Biochemist: The target is an EssD-like domain-containing protein associated with type VII secretion, from Pseudomonadota, and the sequence may cover just one domain: MPHQQFLDAGRDAWKKYLALTYYAQTHRGRLPANPAAPPSLESQVLDSNWRRVTANGYDFQIDALSRTRKIYGLLAITLSPVRSRTNQARAGVPDRRAGDDGGHYIAARFNGPRASFNHFAQNANFNRGEYRLLEDGWARDLRAGRKVVVDIVPHYSGLSQRPDNTFITWYIDGKKRSKSFPNEATK

The starting design is a 90-residue minibinder: SLKKDYKEWMKGFRRQYRRTLREIVKQYREDDDDDDDDDDDDDDDDDEKELKEFKKRFKKELKEMMKEFKKPFEKALKELKKDDDDDDDQ

A model of the two together, with the target as the first chain:
């Protein structure tokens, strides 16, 4: 019992230490408000080795296979959307399916960046159906003066460059909503 | 054994401490290379001061975490010595 109690305390201390050191590494040496109880590793990031990029005010986390794993940011309507035909065409290659659209995680009308990491091989029915309806709703909220924050987590099977699902959380004036959207045609 | 496990945990804490320091120093050094501000107010001295303050604060938090880790170790060591004395008929 005493040896096991020590091992359990050690695991707890180690988890807190890792969470603290990771926080410091990702915040230029700043410590969290309560260093004795830092945010858990799980709450801080999905993977510490992923590259972080900020573009047009949106935060992207990109894995070692150049797959976008998290997108986060405050939406705003832009009058000057910019697109990249090349990045739309290359999205999800070589695992892109015939008939996929070069979808945007953050639509161009919300000033989504034209960079490759804002694109995915998206089922065309999903793109033009449920995803568009969600984006239209966000645009209406923004025009009504409400704040819209989005948090998109694509899921990938194996080594595929094509996500099979997007888990989307969004906040309308701080009110949280979330839904899982398969990257497939809807009924 | 208890002492061997404690020693391995201490190695892990020290390794993570060193890794963390190296990474943060690297981040400051890379920012200095790219930070071409137009004045001569010794901004490099401010970075060195920030690094010293981080090392001080981080070492303090490490000591506090280590106190909470060492207490269970000392308790377990005392209990195992009592168990060894009671079981010394092997």
């Amino acid at each position: 019992m005493p040896h096991q109690q020590f091992l359990d305390a050690g695991r707890d201390a180690w988890k807190k230490y890792l969470a603290l050191t990771y926080y410091a590494q990702t915040h230029r040496g700043r410590l969290p408000a309560n260093p004795a109880a830092p945010p858990s590793l799980e709450s801080q990031v999905l993977d510490s080795n992923w590259r972080r990029v900020t573009a047009n005010g949106y935060d992207f986390q990109i894995d070692a296979l150049s797959r976008t794993r998290k997108i986060y940011g405050l939406l705003a309507i832009t009058l000057s959307p910019v697109r990249s035909r090349t990045n739309q065409a290359r999205a999800g290659v070589p695992d892109r399916r015939a008939g996929d659209d070069g979808g945007h995680y953050i639509a161009a009308r919300f000033n989504g960046p034209r960079a490759s990491f804002n694109h995915f091989a998206q089922n065309a029915n999903f793109n033009r159906g449920e995803y568009r309806l969600l984006e239209d709703g966000w645009a209406r909220d923004l025009r009504a003066g409400r704040k819209v924050v989005v948090d998109i987590v694509p899921h990938y099977s194996g080594l595929s460059q094509r996500p099979d699902n997007t888990f989307i959380t969004w906040y309308i004036d701080g009110k949280k909503r979330s839904k899982s959207f398969p990257n497939e045609a809807t009924k | 054994s208890l002492k061997k496990d404690y020693k391995e945990w201490m190695k892990g804490f020290r390794r993570q401490y060193r890794r963390t320091l190296r990474e943060i120093v690297k981040q400051y050094r890379e920012d200095d290379d790219d930070d071409d501000d137009d004045d001569d107010d010794d901004d490099d001295d401010d970075d060195e001061k920030e690094l010293k303050e981080f090392k001080k604060r981080f070492k303090k938090e490490l000591k506090e975490m280590m106190k909470e880790f060492k207490k269970p170790f000392e308790k377990a060591l005392k209990e195992l010595k009592k168990d060894d004395d009671d079981d010394d008929d092997q």

How does it sit?

Structural biologist: All structures and outcomes here come from computation, and no affinity is measured. Two binder helices, joined by an acidic loop, lie along the target's N-terminal helix, from Pro2 to Gln25, and reach the loop beyond. The binder's first helix contributes Trp9, Phe13, Gln16 and Ile24, among others, and its second contributes Phe58, Met65 and Phe69. Both chains have a Tyr17, and the two meet at the interface.

Biochemist: Is Tyr17Phe, in the binder's first helix, an improvement or a regression?

Structural biologist: A predicted regression. Binder Tyr17 hydrogen-bonds through its backbone to target Tyr17, whereas the variant cannot be placed reliably on the target. Phenylalanine lacks only the hydroxyl, so polarity may matter here, though a backbone bond doesn't explain why.

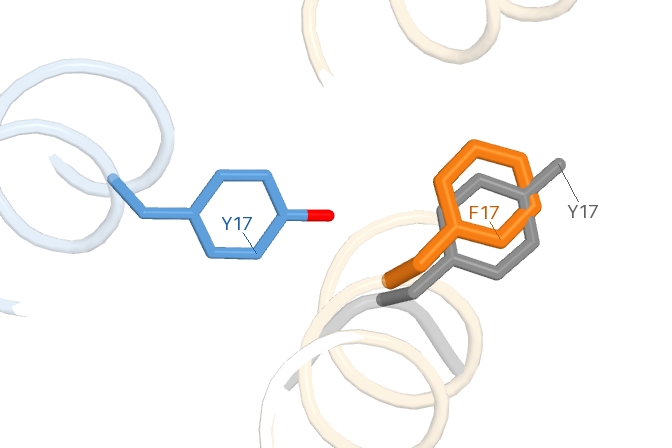
Binder Tyr17Phe beside target Tyr17, with the old side chain in gray, the new one in orange and target residues in blue. Here and below, any dashes link polar atoms that lie close in one sampled model; the text goes by what most predictions agree on, which may be fewer bonds.

Biochemist: What does Tyr17Met do to binding?

Structural biologist: It is predicted to weaken it greatly. Again there is no trustworthy pose to inspect. Methionine gives up both ring and hydroxyl, and I suspect a flexible, nonpolar chain is a poor neighbor for target Tyr17. The starting design remains the template, meaning the best so far, on which each variant is built.

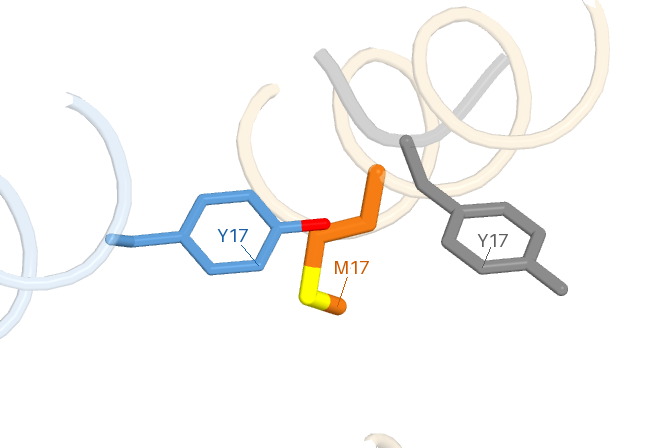
Binder Tyr17Met laid onto the earlier pose, beside target Tyr17.

Biochemist: Does Ile24Val reduce binding?

Structural biologist: No, it increases predicted binding, and this variant becomes the template. Late in the first helix, isoleucine lies against target Ala24, Gln25 and Gly29. Valine keeps only Gly29, while binder Gln27 gains a hydrogen bond to the backbone of target Arg28. A shorter branched side chain may fit more easily where the target's helix ends.

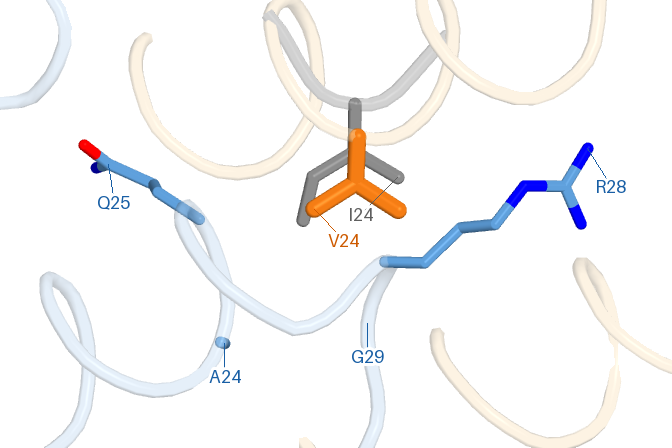
Binder Ile24Val near target Ala24, Gln25, Arg28 and Gly29, with the old binder laid onto the new pose.

Biochemist: Is the Trp9Leu variant a better binder than that template?

Structural biologist: Yes, it is predicted to be better, and the edit carries forward. In the first helix, tryptophan spans target Phe6, Gly10, Arg11 and Trp14; leucine covers just Phe6 and Gly10. Meanwhile, binder Glu61 picks up target Leu20, and binder Phe69 picks up target Ala9. Glycine leaves a shallow hollow on a helix, and leucine perhaps fills it while letting the binder's second helix settle closer.

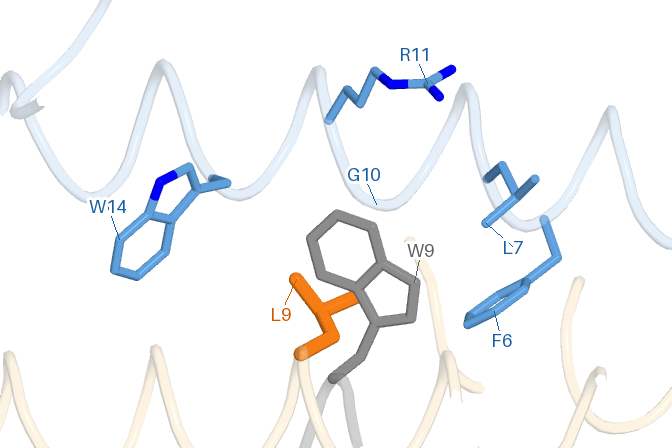
Binder Trp9Leu among target Phe6, Leu7, Gly10, Arg11 and Trp14.

Biochemist: Does Met65Ile, in the second helix, do anything to binding at all?

Structural biologist: Not really, it is predicted to be neutral, so the template stands. Methionine rests on target Lys16 and Tyr17, and isoleucine adds Ala13 and Leu20. Binder Leu62, Met66 and Glu68 also gain contacts, but Phe58 and Glu61 lose some, and binder Tyr28 loses its hydrogen bond to the backbone of target Arg28. The gains and losses may simply cancel.

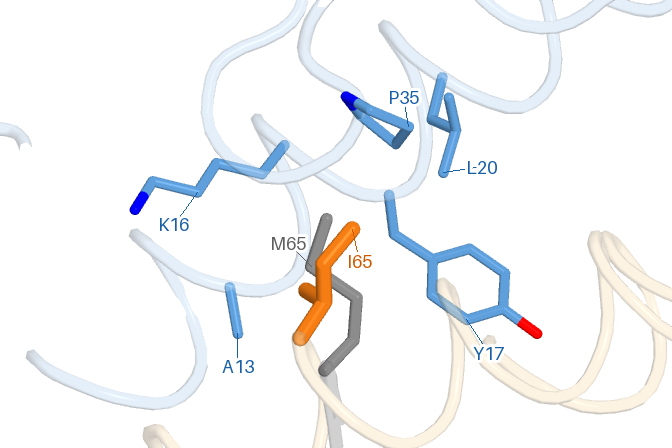
Binder Met65Ile among target Ala13, Lys16, Tyr17, Leu20 and Pro35.

Biochemist: Could Phe69Val boost affinity for the target?

Structural biologist: No, predicted binding stays about level, and the edit isn't kept. From the second helix, the ring covers target Phe6, Ala9, Gly10 and Ala13, while valine reaches only Phe6. Binder Gln27 loses its bond to target Arg28, and binder Pro72 leaves target Phe6. Binder Met65 now reaches target Ala13, which may partly compensate.

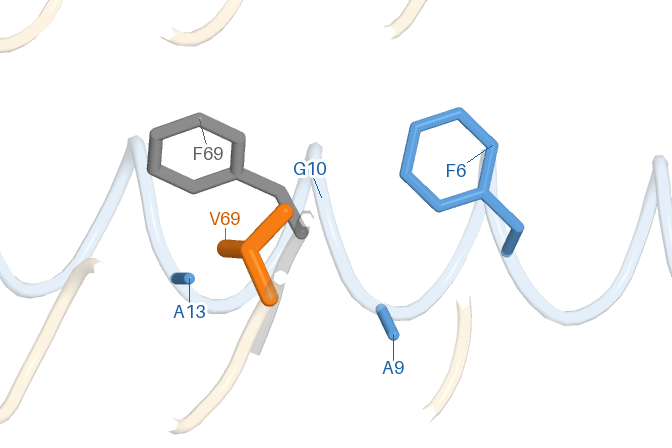
Binder Phe69Val opposite target Phe6, Ala9, Gly10 and Ala13.

Biochemist: Is Leu9His an improvement or a regression over the template?

Structural biologist: A large regression in the predictions. Histidine keeps leucine's contact with target Gly10 but loses Phe6, and binder Phe69 comes off target Ala9. Both tryptophan and leucine reach Phe6, so I infer that this spot favors a hydrophobic side chain able to do so. A polar ring is costly to bury without a hydrogen-bond partner.

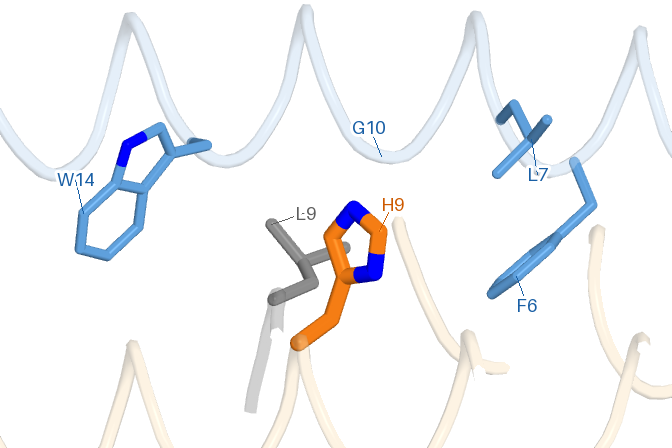
Binder Leu9His among target Phe6, Leu7, Gly10 and Trp14.

Biochemist: What does Gln16Arg do to binding?

Structural biologist: It sharply weakens predicted binding. Glutamine, midway along the first helix, nestles among target Trp14, Tyr17, Leu18 and Thr21, and hydrogen-bonds to Thr21. With arginine, no dependable pose emerges. A long, charged side chain plausibly fits badly in a largely hydrophobic niche that accommodates a neutral amide.

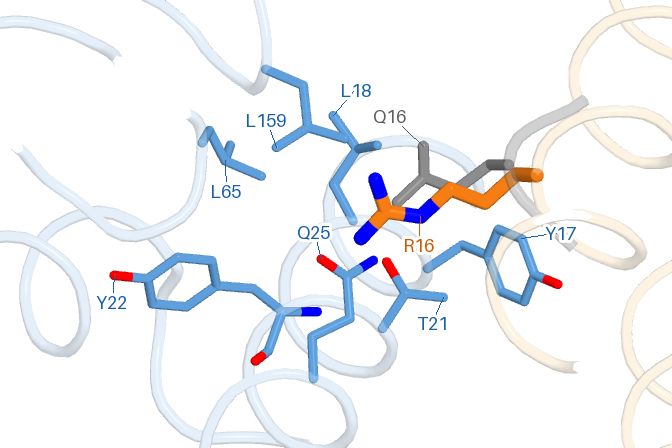
Binder Gln16Arg laid onto the earlier pose, with target Tyr17, Leu18, Thr21, Tyr22, Gln25, Leu65 and Leu159.

Biochemist: Does Tyr17His reduce binding?

Structural biologist: No, it is predicted to increase it, and this becomes the template. By now, binder Tyr17 only grazes target Tyr17, whereas histidine hydrogen-bonds to it. Binder Gln27 loses its bond to the backbone of target Arg28, evidently an affordable loss. A compact polar ring seems to suit this position. That fits the poorer results with phenylalanine and methionine, whose side chains lack a good hydrogen-bonding group, although those variants are built on the starting design.

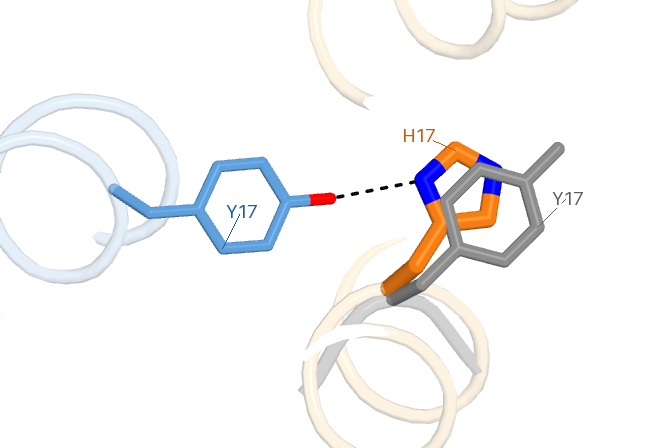
Binder Tyr17His beside target Tyr17.

Biochemist: With His17 in place, is the Phe69Val variant a better binder than the template?

Structural biologist: No, it is predicted to be a much poorer one. Phenylalanine touches target Phe6, Ala9 and Gly10, and valine drops Ala9. The binder shifts on the target, and its Glu61 loses target Pro35. The same edit is neutral before Tyr17His, so its cost depends on context. The ring may steady this particular pose, though the contacts don't fully account for the difference.

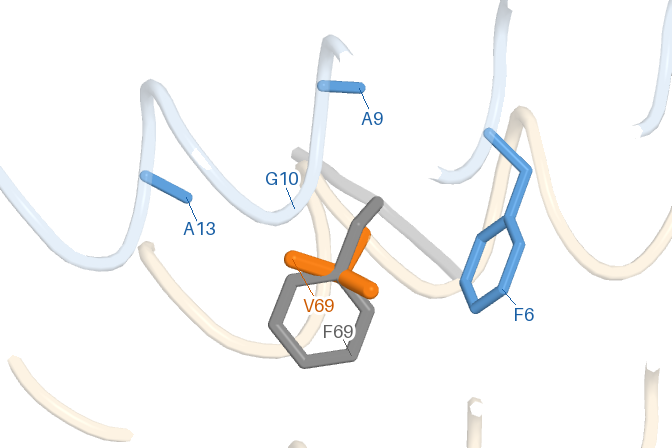
Binder Phe69Val opposite target Phe6, Ala9, Gly10 and Ala13, with the old binder laid onto the new pose.

Biochemist: Does Asp31Phe do anything to binding at all?

Structural biologist: Not really, the prediction is neutral, and the template is unchanged. Aspartate, at the end of the first helix, forms a salt bridge with target Arg28, which phenylalanine merely brushes. Salt bridges at an interface's edge compete with water, which may be why this one seems dispensable.

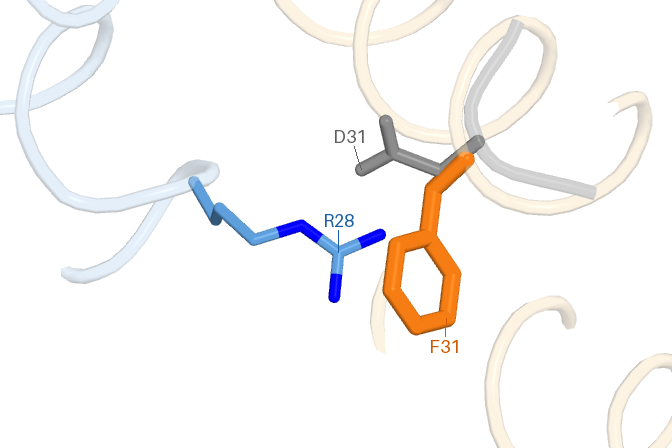
Binder Asp31Phe near target Arg28, with the old binder laid onto the new pose.

Biochemist: Could Glu61Asp boost affinity?

Structural biologist: No, it is expected to reduce binding considerably. Glutamate, in the second helix, lies against target Leu20 and Pro35, while aspartate scarcely reaches them or Leu31. Binder Arg57 loses target Leu31, binder Glu68 loses its salt bridge to target Lys16, and binder Phe69 loses target Ala9. Binder Gln27 regains its bond to target Arg28, but that isn't enough. The charge is unchanged, so length probably matters: glutamate's extra methylene offers nonpolar surface and holds the carboxylate farther out.

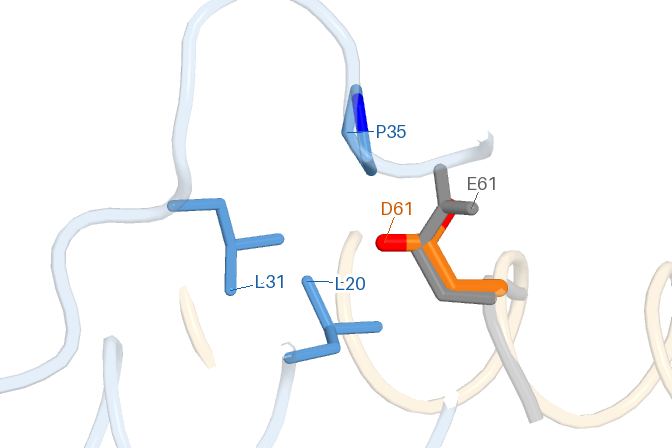
Binder Glu61Asp near target Leu20, Leu31 and Pro35, with the old binder laid onto the new pose.

Biochemist: Is Gly12Ala an improvement or a regression?

Structural biologist: Neither; it is predicted to perform on par and isn't adopted. Glycine, in the first helix, hardly meets target Trp14, while alanine sets its methyl against it. Alanine also generally favors helices, but neither feature brings a clear gain here.

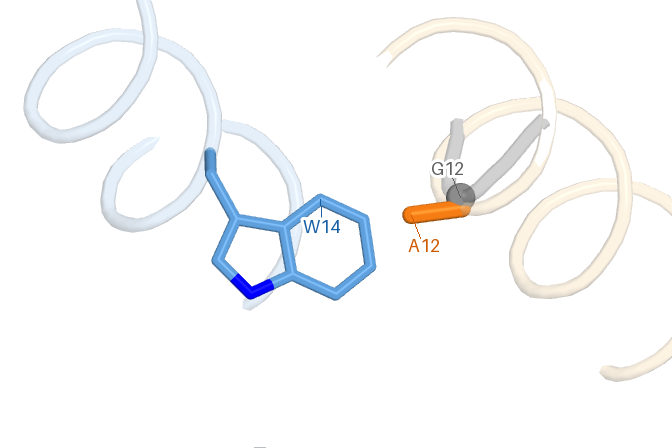
Binder Gly12Ala beside target Trp14, with the old binder laid onto the new pose.

Biochemist: What does Asp38Ala do to binding?

Structural biologist: Nothing notable; predicted binding holds steady, and the template stays. The position is in the binder's acidic loop, where neither residue makes lasting contact with the target. Removing one charge among so many presumably changes little.

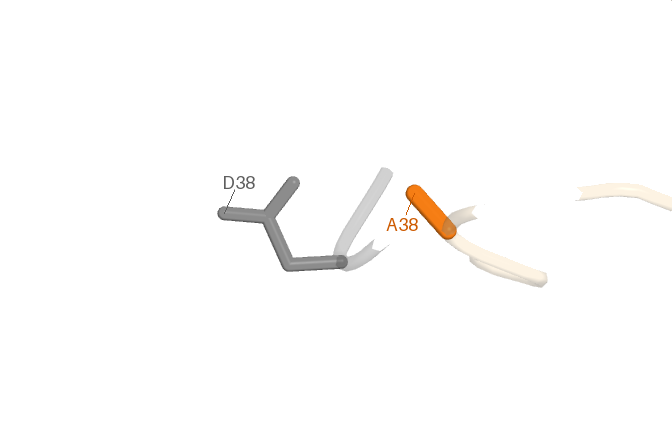
Binder Asp38Ala, with the old binder laid onto the new pose and no target residue close enough to draw.

Biochemist: Does Glu61Ala reduce binding?

Structural biologist: Yes, it is predicted to reduce it. Alanine all but loses glutamate's contacts with target Leu20 and Pro35. Binder Phe58 gains target Leu20 and Leu31, and binder Met65 gains Leu20, but binder Gln16 loses its hydrogen bond and packing with target Thr21, and binder Tyr28 its packing on target Arg28. Both shorter replacements thus suggest that reach matters. Alanine may cost less than aspartate because it puts no charge close to that hydrophobic patch.

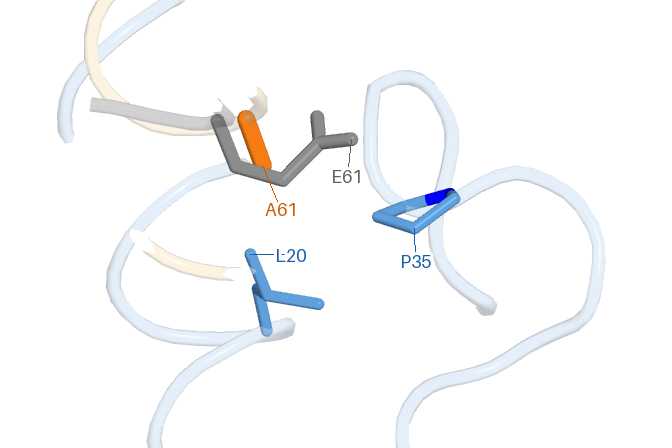
Binder Glu61Ala near target Leu20 and Pro35, with the old binder laid onto the new pose.

Biochemist: Which design is best overall?

Structural biologist: The one carrying Trp9Leu+Tyr17His+Ile24Val. It has a confidently modelled interface and is predicted to bind far better than the starting design. Its sequence is: SLKKDYKELMKGFRRQHRRTLREVVKQYREDDDDDDDDDDDDDDDDDEKELKEFKKRFKKELKEMMKEFKKPFEKALKELKKDDDDDDDQ

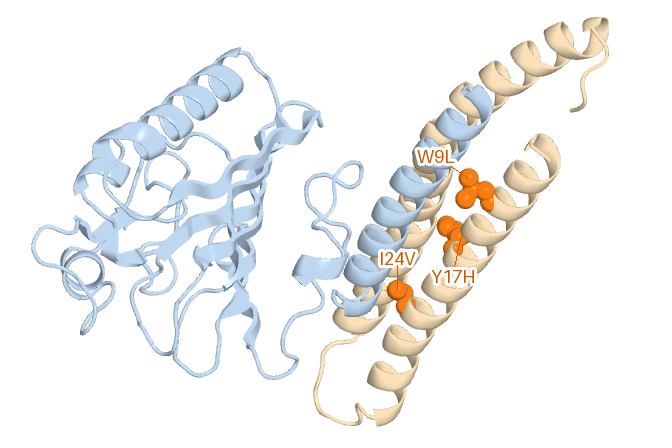
The whole final complex, with the target in pale blue, the binder in pale orange and side chains that differ from the start as orange spheres.

Biochemist: So what does this target want from a binder?

Structural biologist: The predictions favor hydrophobic cover along its N-terminal helix, with a few well-placed polar groups. Around target Phe6, Ala9 and Gly10, they favor leucine at binder position 9 and, alongside His17, phenylalanine at 69. Binder Phe13, Phe58 and Leu62 pack around target Tyr17, though no variant tests them, and position 65 accepts methionine or isoleucine.

They also favor a neutral amide at binder 16 for target Thr21, histidine at 17 to bond with target Tyr17, a small valine at 24 against target Gly29, and glutamate's reach at 61 for target Leu20 and Pro35. Binder positions 12, 31 and 38 tolerate the edits tried. The predictions argue against histidine at 9, arginine at 16, phenylalanine or methionine at 17, and shorter side chains at 61 or, with His17 present, at 69. Fit appears to count for more than the sheer number of contacts.